The target is a glutathione transferase from Bdelloidea.

Target sequence: MSTYKLYYFNGRGRAEISRLIFAAAGQKFHDIRYEESEWPTHKTEMPLGQIPVLEINGFKLPQSISIARYLAKEFHLAGKNNLEQAKVDAVADTLTDLINKFAPILWEEEDENKKKEGINKFMTEELPKHLKNLETLGHSYSDGGHFFVGNNLTWVDLYVYDMAQNLLEIDGNLFNQYPWLKANRKEVEKQPRIAAYLKSRPITPY

Starting nanobody, numbered sequentially along the chain: QVQLQESGGGLVQPGGSLRLSCAASGTISLIIRMGWYRQAPGKERELVASIANNLPPQYAESVEGRFTISRDNVKNTLYLQMNSLKPEDTAMYYCRDNYGKSWGQGTQVTVSS

Structure prediction before any mutation:
């Protein structure tokens, strides 16, 4: 029986995809959440001086997406065969392209005027092509339902679900123009273990 | 830079009510998420209520049903209505832009019998 410890801050951020994968699998783990003030004393304990880190029976695995893929394979949430896994990775990489565009604006920009202008420009000029690309993959890779790949939940459904929360906080009606993504979000929320986790998880600033 | 100033704290008996205010120097509607935090003596700050522009408010379990967070974009103010106050609600209360980095001086709430 493996012992899992997930190290992160007290927030969703880059760790929540792993928490959602644990929840979907019904797998218990140690959810370790540092306050920012205590993080400097723990930084040298981590392989790359960064979190999230997953500790598996004492081995520390860094990098949020590597952690997510490891857990997804362990819990059969990564696709049934090589082609399905490639489709799952294509969705993940498409979402990562989107995240790389919004993170500097939403998470890193400190100047209020630049942040406001950047958010507006991102929402109107950049975001639509990424959401259209995700819908294209959903329509192409799904077997007629509303999971991204085949007819089963995979970790990319959880990844898209979690990252979309950040966009929906900006515009709660965003997915009215993206009906497949809206249906995908509802399908994730229907998963009993996910629904239970979403109800019980702590409120956090991010 | 938005500056936030907390007010409305005070001494109140158990079961009483207080309304905290957080006045902003900038446009509050441009702040995607705001929250009320509290820090009791010897404890870490905890988020007790959070509000985002287009989503329902969220609350810590310890205050659910007793506290209500709201924002008034006309008055440029964030509020925390605190009802059915308990001694364990005694703390310094702070408002904050959840993406910001700075804290104000806070407002003291003391609930004593």
């Amino acid at each position: 029986m493996s012992t899992y410890k997930l190290y992160y801050f007290n927030g969703r951020g880059r760790a929540e995809i792993s928490r959602l994968i644990f929840a979907a699998a019904g797998q218990k783990f140690h959810d370790i959440r540092y306050e920012e003030s205590e993080w400097p004393t723990h930084k040298t304990e981590m392989p790359l001086g960064q979190i999230p880190v997953l500790e598996i029976n004492g081995f520390k695995l860094p990098q949020s997406i590597s952690i997510a893929r490891y857990l997804a394979k362990e819990f059969h949430l990564a696709g049934k065969n090589n082609l399905e896994q490639a489709k799952v990775d294509a969705v993940a990489d498409t979402l990562t392209d989107l995240i790389n565009k919004f993170a500097p604006i939403l998470w890193e920009e400190e100047d209020e005027n630049k942040k406001k202008e950047g958010i507006n420009k991102f929402m109107t000029e950049e975001l639509p092509k990424h959401l259209k690309n995700l819908e294209t993959l959903g329509h192409s890779y799904s077997d007629g339902g509303h999971f991204f790949v085949g007819n089963n939940l995979t970790w990319v459904d959880l990844y898209v679900y979690d990252m979309a929360q950040n966009l929906l906080e900006i515009d709660g009606n965003l997915f009215n123009q993206y009906p497949w993504l809206k249906a995908n979000r509802k399908e994730v929320e229907k998963q009993p273990r996910i629904a239970a986790y979403l109800k019980s998880r702590p409120i956090t600033p991010y | 830079q938005v500056q936030l100033q907390e007010s409305g704290g005070g001494l109140v008996q158990p079961g009483g009510s207080l309304r905290l205010s957080c006045a902003a120097s900038g446009t509050i509607s441009l702040i995607i998420r705001m929250g009320w935090y509290r820090q009791a003596p010897g404890k870490e700050r905890e988020l007790v209520a959070s509000i985002a522009n287009n989503l329902p408010p969220q609350y810590a379990e310890s205050v659910e049903g007793r506290f209500t967070i709201s924002r008034d974009n006309v008055k440029n103010t964030l509020y925390l209505q605190m009802n059915s106050l308990k001694p364990e609600d005694t703390a310094m209360y702070y408002c904050r832009d959840n993406y910001g980095k700075s804290w104000g001086q806070g407002t003291q709430v003391t609930v004593s019998s």

All structures and effects described here are computed, and none has been confirmed by experiment.

The first candidate carries R33P/Y99S. The binder's Arg33, in CDR1, forms a salt bridge with target Glu169 and a hydrogen bond to the backbone of target Pro205, while its Tyr99, in CDR3, rests against target Leu106 and Trp107. Introduced into this binder, the pair is predicted to be a major setback for binding. No reliable complex emerges. Proline cannot make the arginine's bonds and serine lacks the tyrosine's broad surface, so either loss could be responsible.

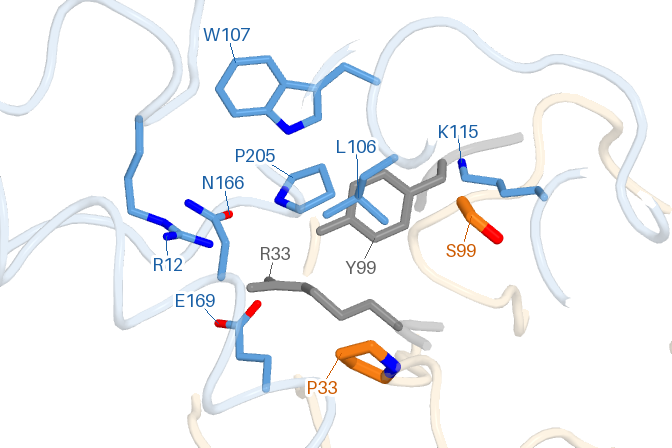
R33P/Y99S near target Arg12, Leu106, Trp107, Glu169 and Pro205, with old side chains in gray, new ones in orange and target residues in blue. These views use one predicted model apiece and draw its polar contacts as dashes; a bond that most other predictions lack is treated as absent in the text.

N98W replaces a CDR3 asparagine that lies against target Pro205. The complex bearing it is predicted to be looser than with the reference, still the starting design. Its placement is uncertain, and the large indole may not fit beside the target's loop.

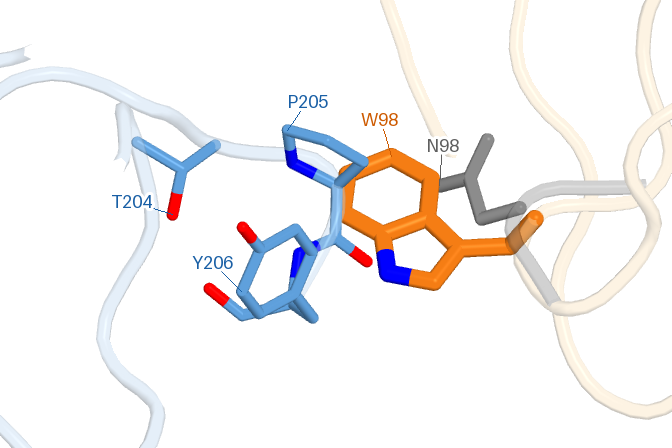
N98W, laid onto the reference pose, with target Thr204, Pro205 and Tyr206.

I32L changes a CDR1 isoleucine that contacts target Leu106, Glu169 and Ile170. Against the reference, it is predicted to give a better binder, and this candidate becomes the reference. Leu32 itself only grazes target Ile119 and Ile170, but the binder's Thr27 and Ile28 take over from Leu30 at target Lys116, Thr27 adding a hydrogen bond. The benefit may therefore come from a resettling of CDR1.

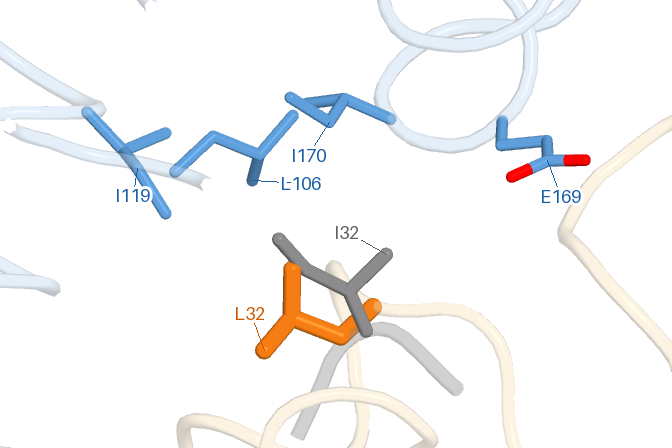
I32L with target Leu106, Ile119, Glu169 and Ile170.

L32Y/L55M alters the lightly engaged Leu32 together with Leu55, a CDR2 residue seated on target Leu168, Glu169 and Gly172. The pair is a predicted setback for binding. Tyr32 meets target Ile119 and Ile170 more fully, but Met55 no longer reaches Gly172. The binder also loses the contacts of Thr27 and Ile28 with target Lys116 and a hydrogen bond from Arg33 to the target's Thr204 backbone. These losses may outweigh the added packing.

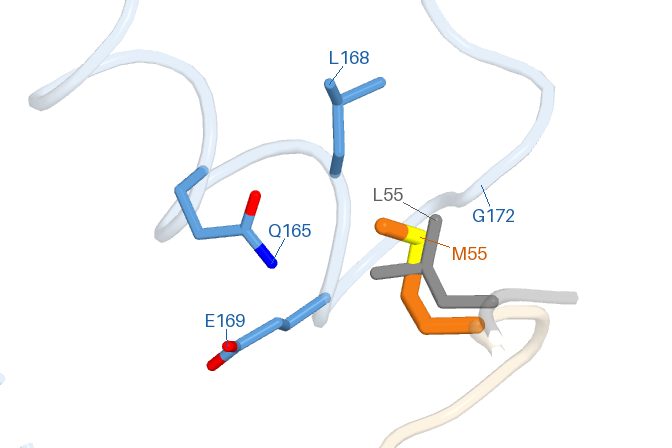
L55M with target Gln165, Leu168, Glu169 and Gly172.

Y59H replaces a CDR2 tyrosine that just brushes target Ile203. The resulting complex is expected to be looser than with the reference. His59 makes the same marginal contact, so local chemistry does not explain the result. Elsewhere, the binder's Leu30 again stands in for Thr27 and Ile28 at target Lys116, and its Asn54 leaves target Gly172.

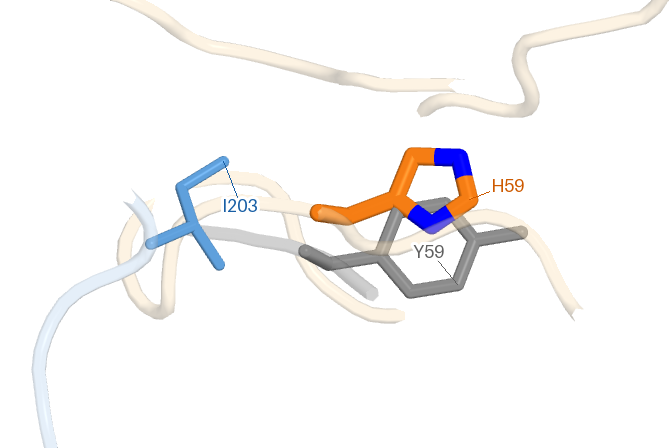
Y59H beside target Ile203.

Y99I removes the binder's ring from target Leu106 and Trp107, at a position whose backbone also hydrogen-bonds to target Lys115. Against the reference, it is predicted to leave a much poorer binder. No dependable pose is found. Hydrophobicity alone appears insufficient here, perhaps because a short, branched side chain cannot stand in for a flat ring.

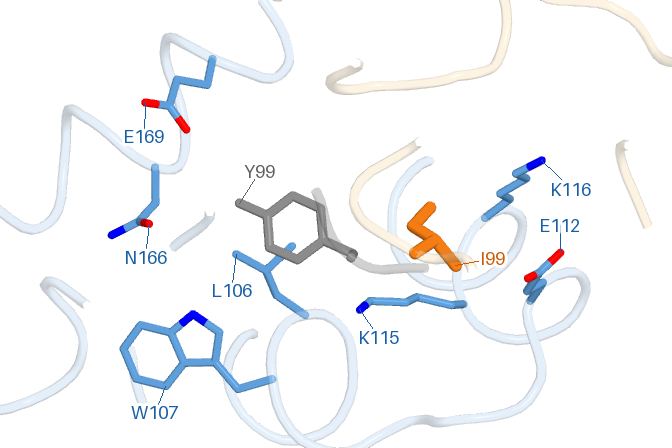
Y99I with target Leu106, Trp107 and Lys115.

I31L/L55G changes the binder's Ile31, in faint contact with target Ile119, Glu169 and Ile170, and its Leu55, which covers target Leu168, Glu169 and Gly172. Together, the replacements are a predicted setback for binding. Neither new residue keeps a lasting contact, and the binder's Arg33 loses its packing against target Glu169. Removing the side chain at position 55 is a plausible cause, although it is not tested alone.

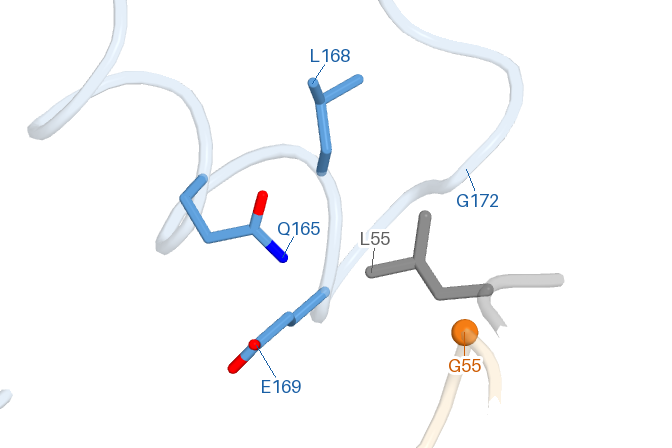
L55G with target Gln165, Leu168, Glu169 and Gly172.

L30K/L55M pairs a replacement at Leu30, which has no persistent target contact in the reference, with one at Leu55 on the target's Leu168–Gly172 patch. The complex is predicted to be tighter, and both replacements are carried forward. Lys30 also stays clear of the target, and Met55 keeps the leucine's partners. The gains lie elsewhere: the binder's Asp97 forms a salt bridge with target Lys116 as Thr27 and Ile28 withdraw, its Tyr99 meets target Lys115, and its Glu61 meets target Ser200. The effect seems indirect and cannot be assigned to either replacement.

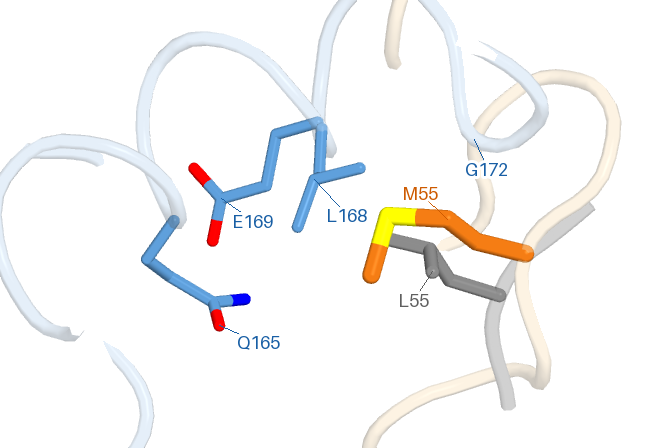
L55M, in the L30K/L55M candidate, with target Gln165, Leu168, Glu169 and Gly172.

L32Y/Y59H acts on two weakly engaged binder residues, Leu32 near target Ile119, Glu169 and Ile170, and Tyr59 near target Ile203. Against the new reference, the pair is predicted to give a much poorer binder. Tyr32 settles on target Ile119 and Ile170, and His59 remains peripheral. However, the binder's Arg33 loses its packing with target Pro205 and its bond to the Thr204 backbone, and a backbone hydrogen bond between binder Asn53 and target Gly172 disappears. The weakened hold of Arg33 may account for part of the decline.

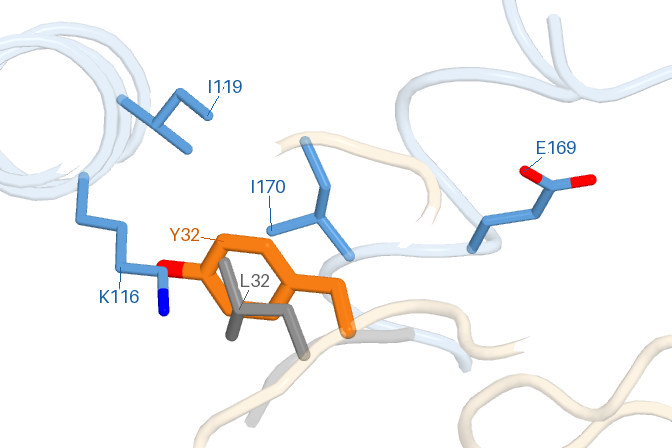
L32Y with target Lys116, Ile119, Glu169 and Ile170.

S50V/Q58T changes two CDR2 residues that skim target Ile203, with Gln58 also just reaching target Gln165 and Glu169. In this binder, the pair is predicted to be a large setback. Val50 and Thr58 merely brush Ile203, while the binder's Glu61 and Tyr99 part from target Ser200 and Ile119, respectively. Two β-branched side chains might shift the binding face, but the contacts do not explain so large an effect.

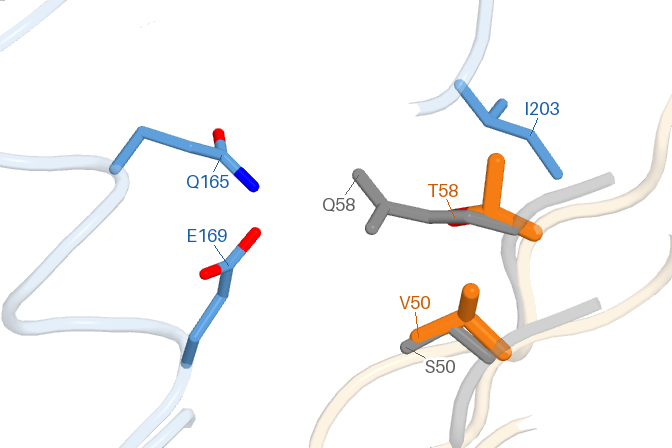
S50V/Q58T with target Gln165, Glu169 and Ile203.

L32Y/M55L/Y59H/N98L combines replacements across the CDRs. In the reference, Leu32 and Tyr59 touch the target only lightly, Met55 covers target Leu168, Glu169 and Gly172, and Asn98 lies against target Pro205 and hydrogen-bonds to its backbone. The complex is predicted to be tighter, and this candidate becomes the reference. Tyr32 now adds a hydrogen bond with target Asn120 to its packing on Ile119 and Ile170. Leu55 retains its patch, His59 and Leu98 make only glancing contacts, and Arg33 keeps its bonds. Since L32Y/Y59H alone fares badly, M55L, N98L or both presumably let the tyrosine sit where its ring and hydroxyl are both useful.

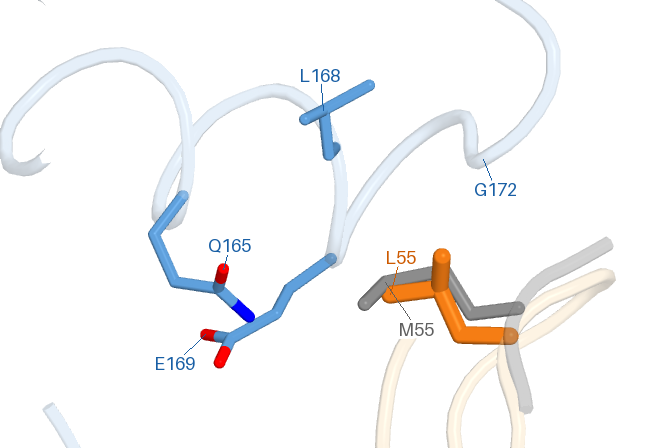
M55L with target Gln165, Leu168, Glu169 and Gly172.

R33E reverses the charge of the binder's arginine, which pairs with target Glu169, lies against Pro205 and hydrogen-bonds to the Thr204 and Pro205 backbones, despite the nearby positive charge of target Arg12. It is predicted to leave a far poorer binder than the reference. The nanobody adopts a different pose, with Glu33 against target Pro192. At the original site, glutamate would probably repel Glu169, and it cannot donate hydrogen bonds to backbone carbonyls.

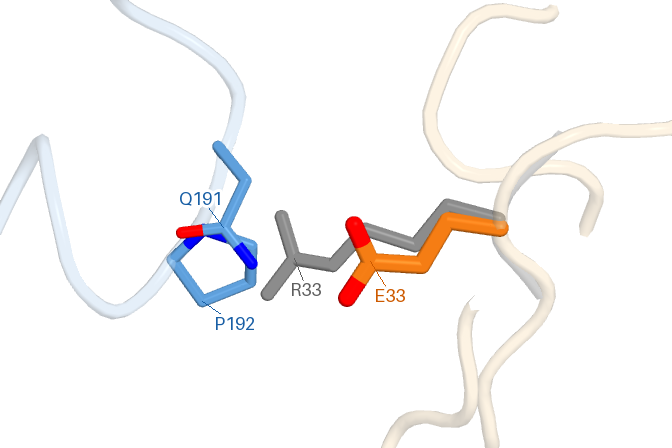
R33E, with the reference binder laid onto the candidate's pose, beside target Gln191 and Pro192.

R33Q/Y99Q puts neutral amides in place of that same arginine and of Tyr99, which now rests on target Ile119. The pair is a severe setback for predicted binding. Gln33 still touches target Glu169 but has neither the salt bridge nor the bonds to the target backbone. Gln99 leaves Ile119 and makes only a backbone hydrogen bond with target Lys115. The losses at position 33 are consistent with the R33E result, though Gln99 may contribute.

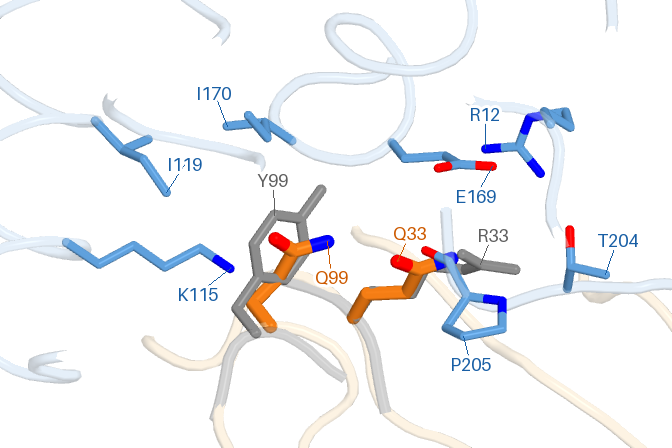
R33Q/Y99Q with target Lys115, Ile119, Glu169, Thr204 and Pro205.

A52Y enlarges a CDR2 alanine that sits directly against target Glu169. The complex is expected to be much looser than with the reference. The candidate cannot be placed with confidence, which suggests that a ring does not fit so close to the target's helix.

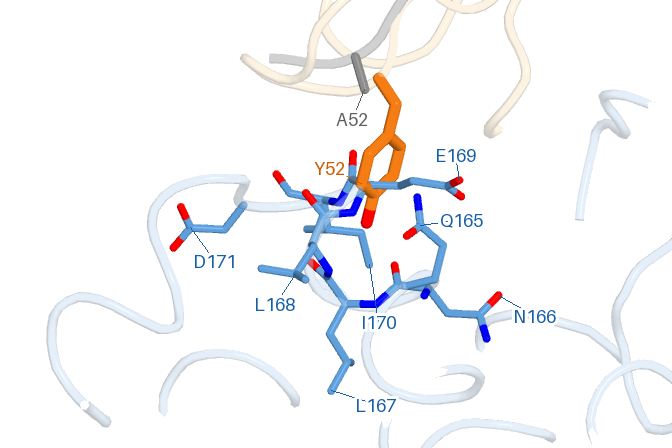
A52Y, laid onto the reference pose, with target Gln165, Asn166, Leu168, Glu169 and Ile170.

Y99H substitutes a smaller ring for the binder's tyrosine at target Ile119. Predicted binding is essentially unchanged, and the reference is retained. His99 gives up Ile119 and makes a backbone hydrogen bond with target Lys115, while the salt bridge from binder Asp97 to target Lys116 is lost. Neither lost contact appears indispensable. The contrast with isoleucine suggests that a flat ring suits this position, although the two are tested in different backgrounds.

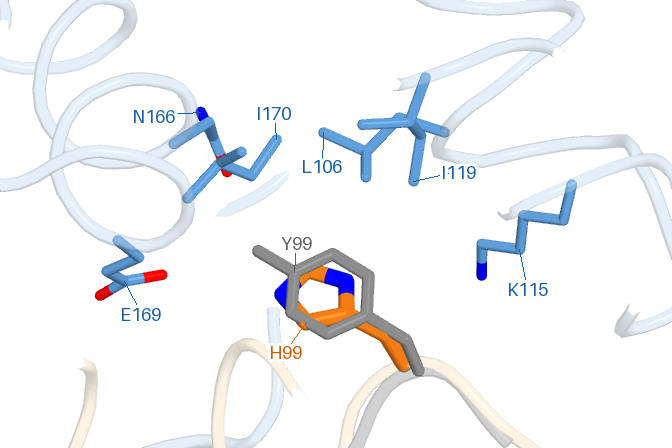
Y99H with target Leu106, Lys115 and Ile119.

Y32R/N54M/L55K/D97N changes four interface residues of the binder. Tyr32 engages target Ile119, Asn120 and Ile170; Asn54 touches target Gly172 and Asn173; Leu55 covers target Leu168, Glu169 and Gly172; and Asp97 pairs with target Lys116. The combination is predicted to be a major setback for binding, and no credible pose results. Charged side chains on two largely nonpolar patches, together with removal of the aspartate's charge, are plausible causes that cannot be separated.

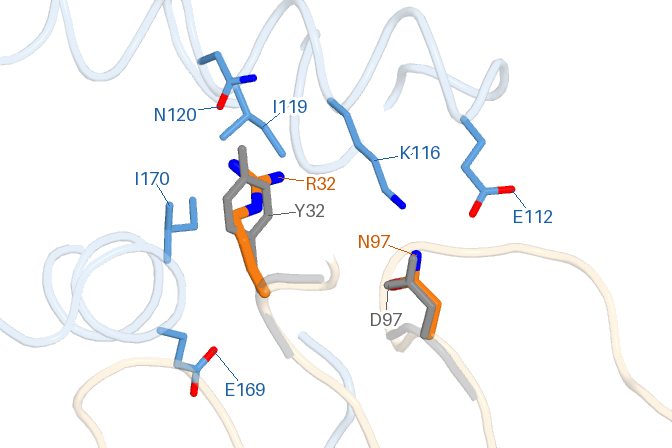
Y32R/D97N, laid onto the reference pose, with target Glu112, Lys116, Ile119, Asn120 and Ile170.

The best design overall is the L32Y/M55L/Y59H/N98L candidate, which differs from the starting nanobody by L30K/I32Y/Y59H/N98L. It is predicted to bind far better than the start, with a confidently modelled interface.

Final sequence: QVQLQESGGGLVQPGGSLRLSCAASGTISKIYRMGWYRQAPGKERELVASIANNLPPQHAESVEGRFTISRDNVKNTLYLQMNSLKPEDTAMYYCRDLYGKSWGQGTQVTVSS

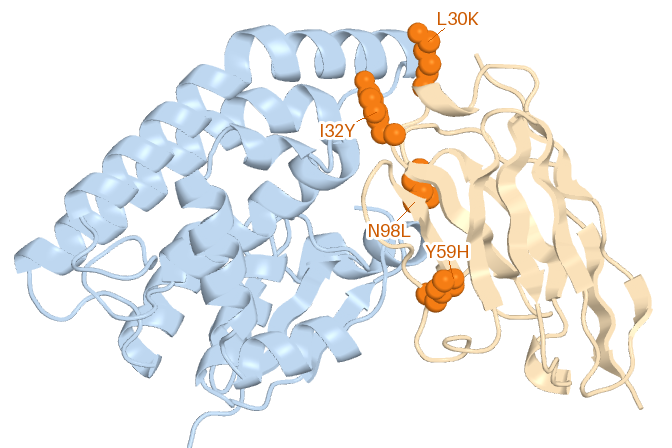
The final complex, with the target in pale blue, the binder in pale orange and side chains that differ from the start as orange spheres.

The predictions favor a binder built around target Glu169 and the Ile203–Pro205 loop. Arginine at binder position 33 links the two through a salt bridge and hydrogen bonds to the target backbone, and every candidate without it fares far worse. Around it, the preferred arrangement has a small alanine at 52, leucine or methionine at 55 over target Leu168 and Gly172, and a ring, tyrosine or histidine, at 99. Tyrosine at 32 suits target Ile119, Ile170 and Asn120, but is favored only in the candidate that also carries Leu55 and Leu98. The binder's framework Leu47 covers the Ile203–Pro205 loop, and its Asp97 and Lys101 form salt bridges with target Lys116 and Glu110, though none of these is replaced in isolation.

The predictions argue against a negative charge at binder position 33, large rings at 52 or 98, and isoleucine at 99. Less firmly, because they come only in combinations, they also disfavor glycine or lysine at 55, arginine at 32, and β-branched residues at 50 and 58. Added packing at one position is favored only where Arg33 keeps its full hold on the target.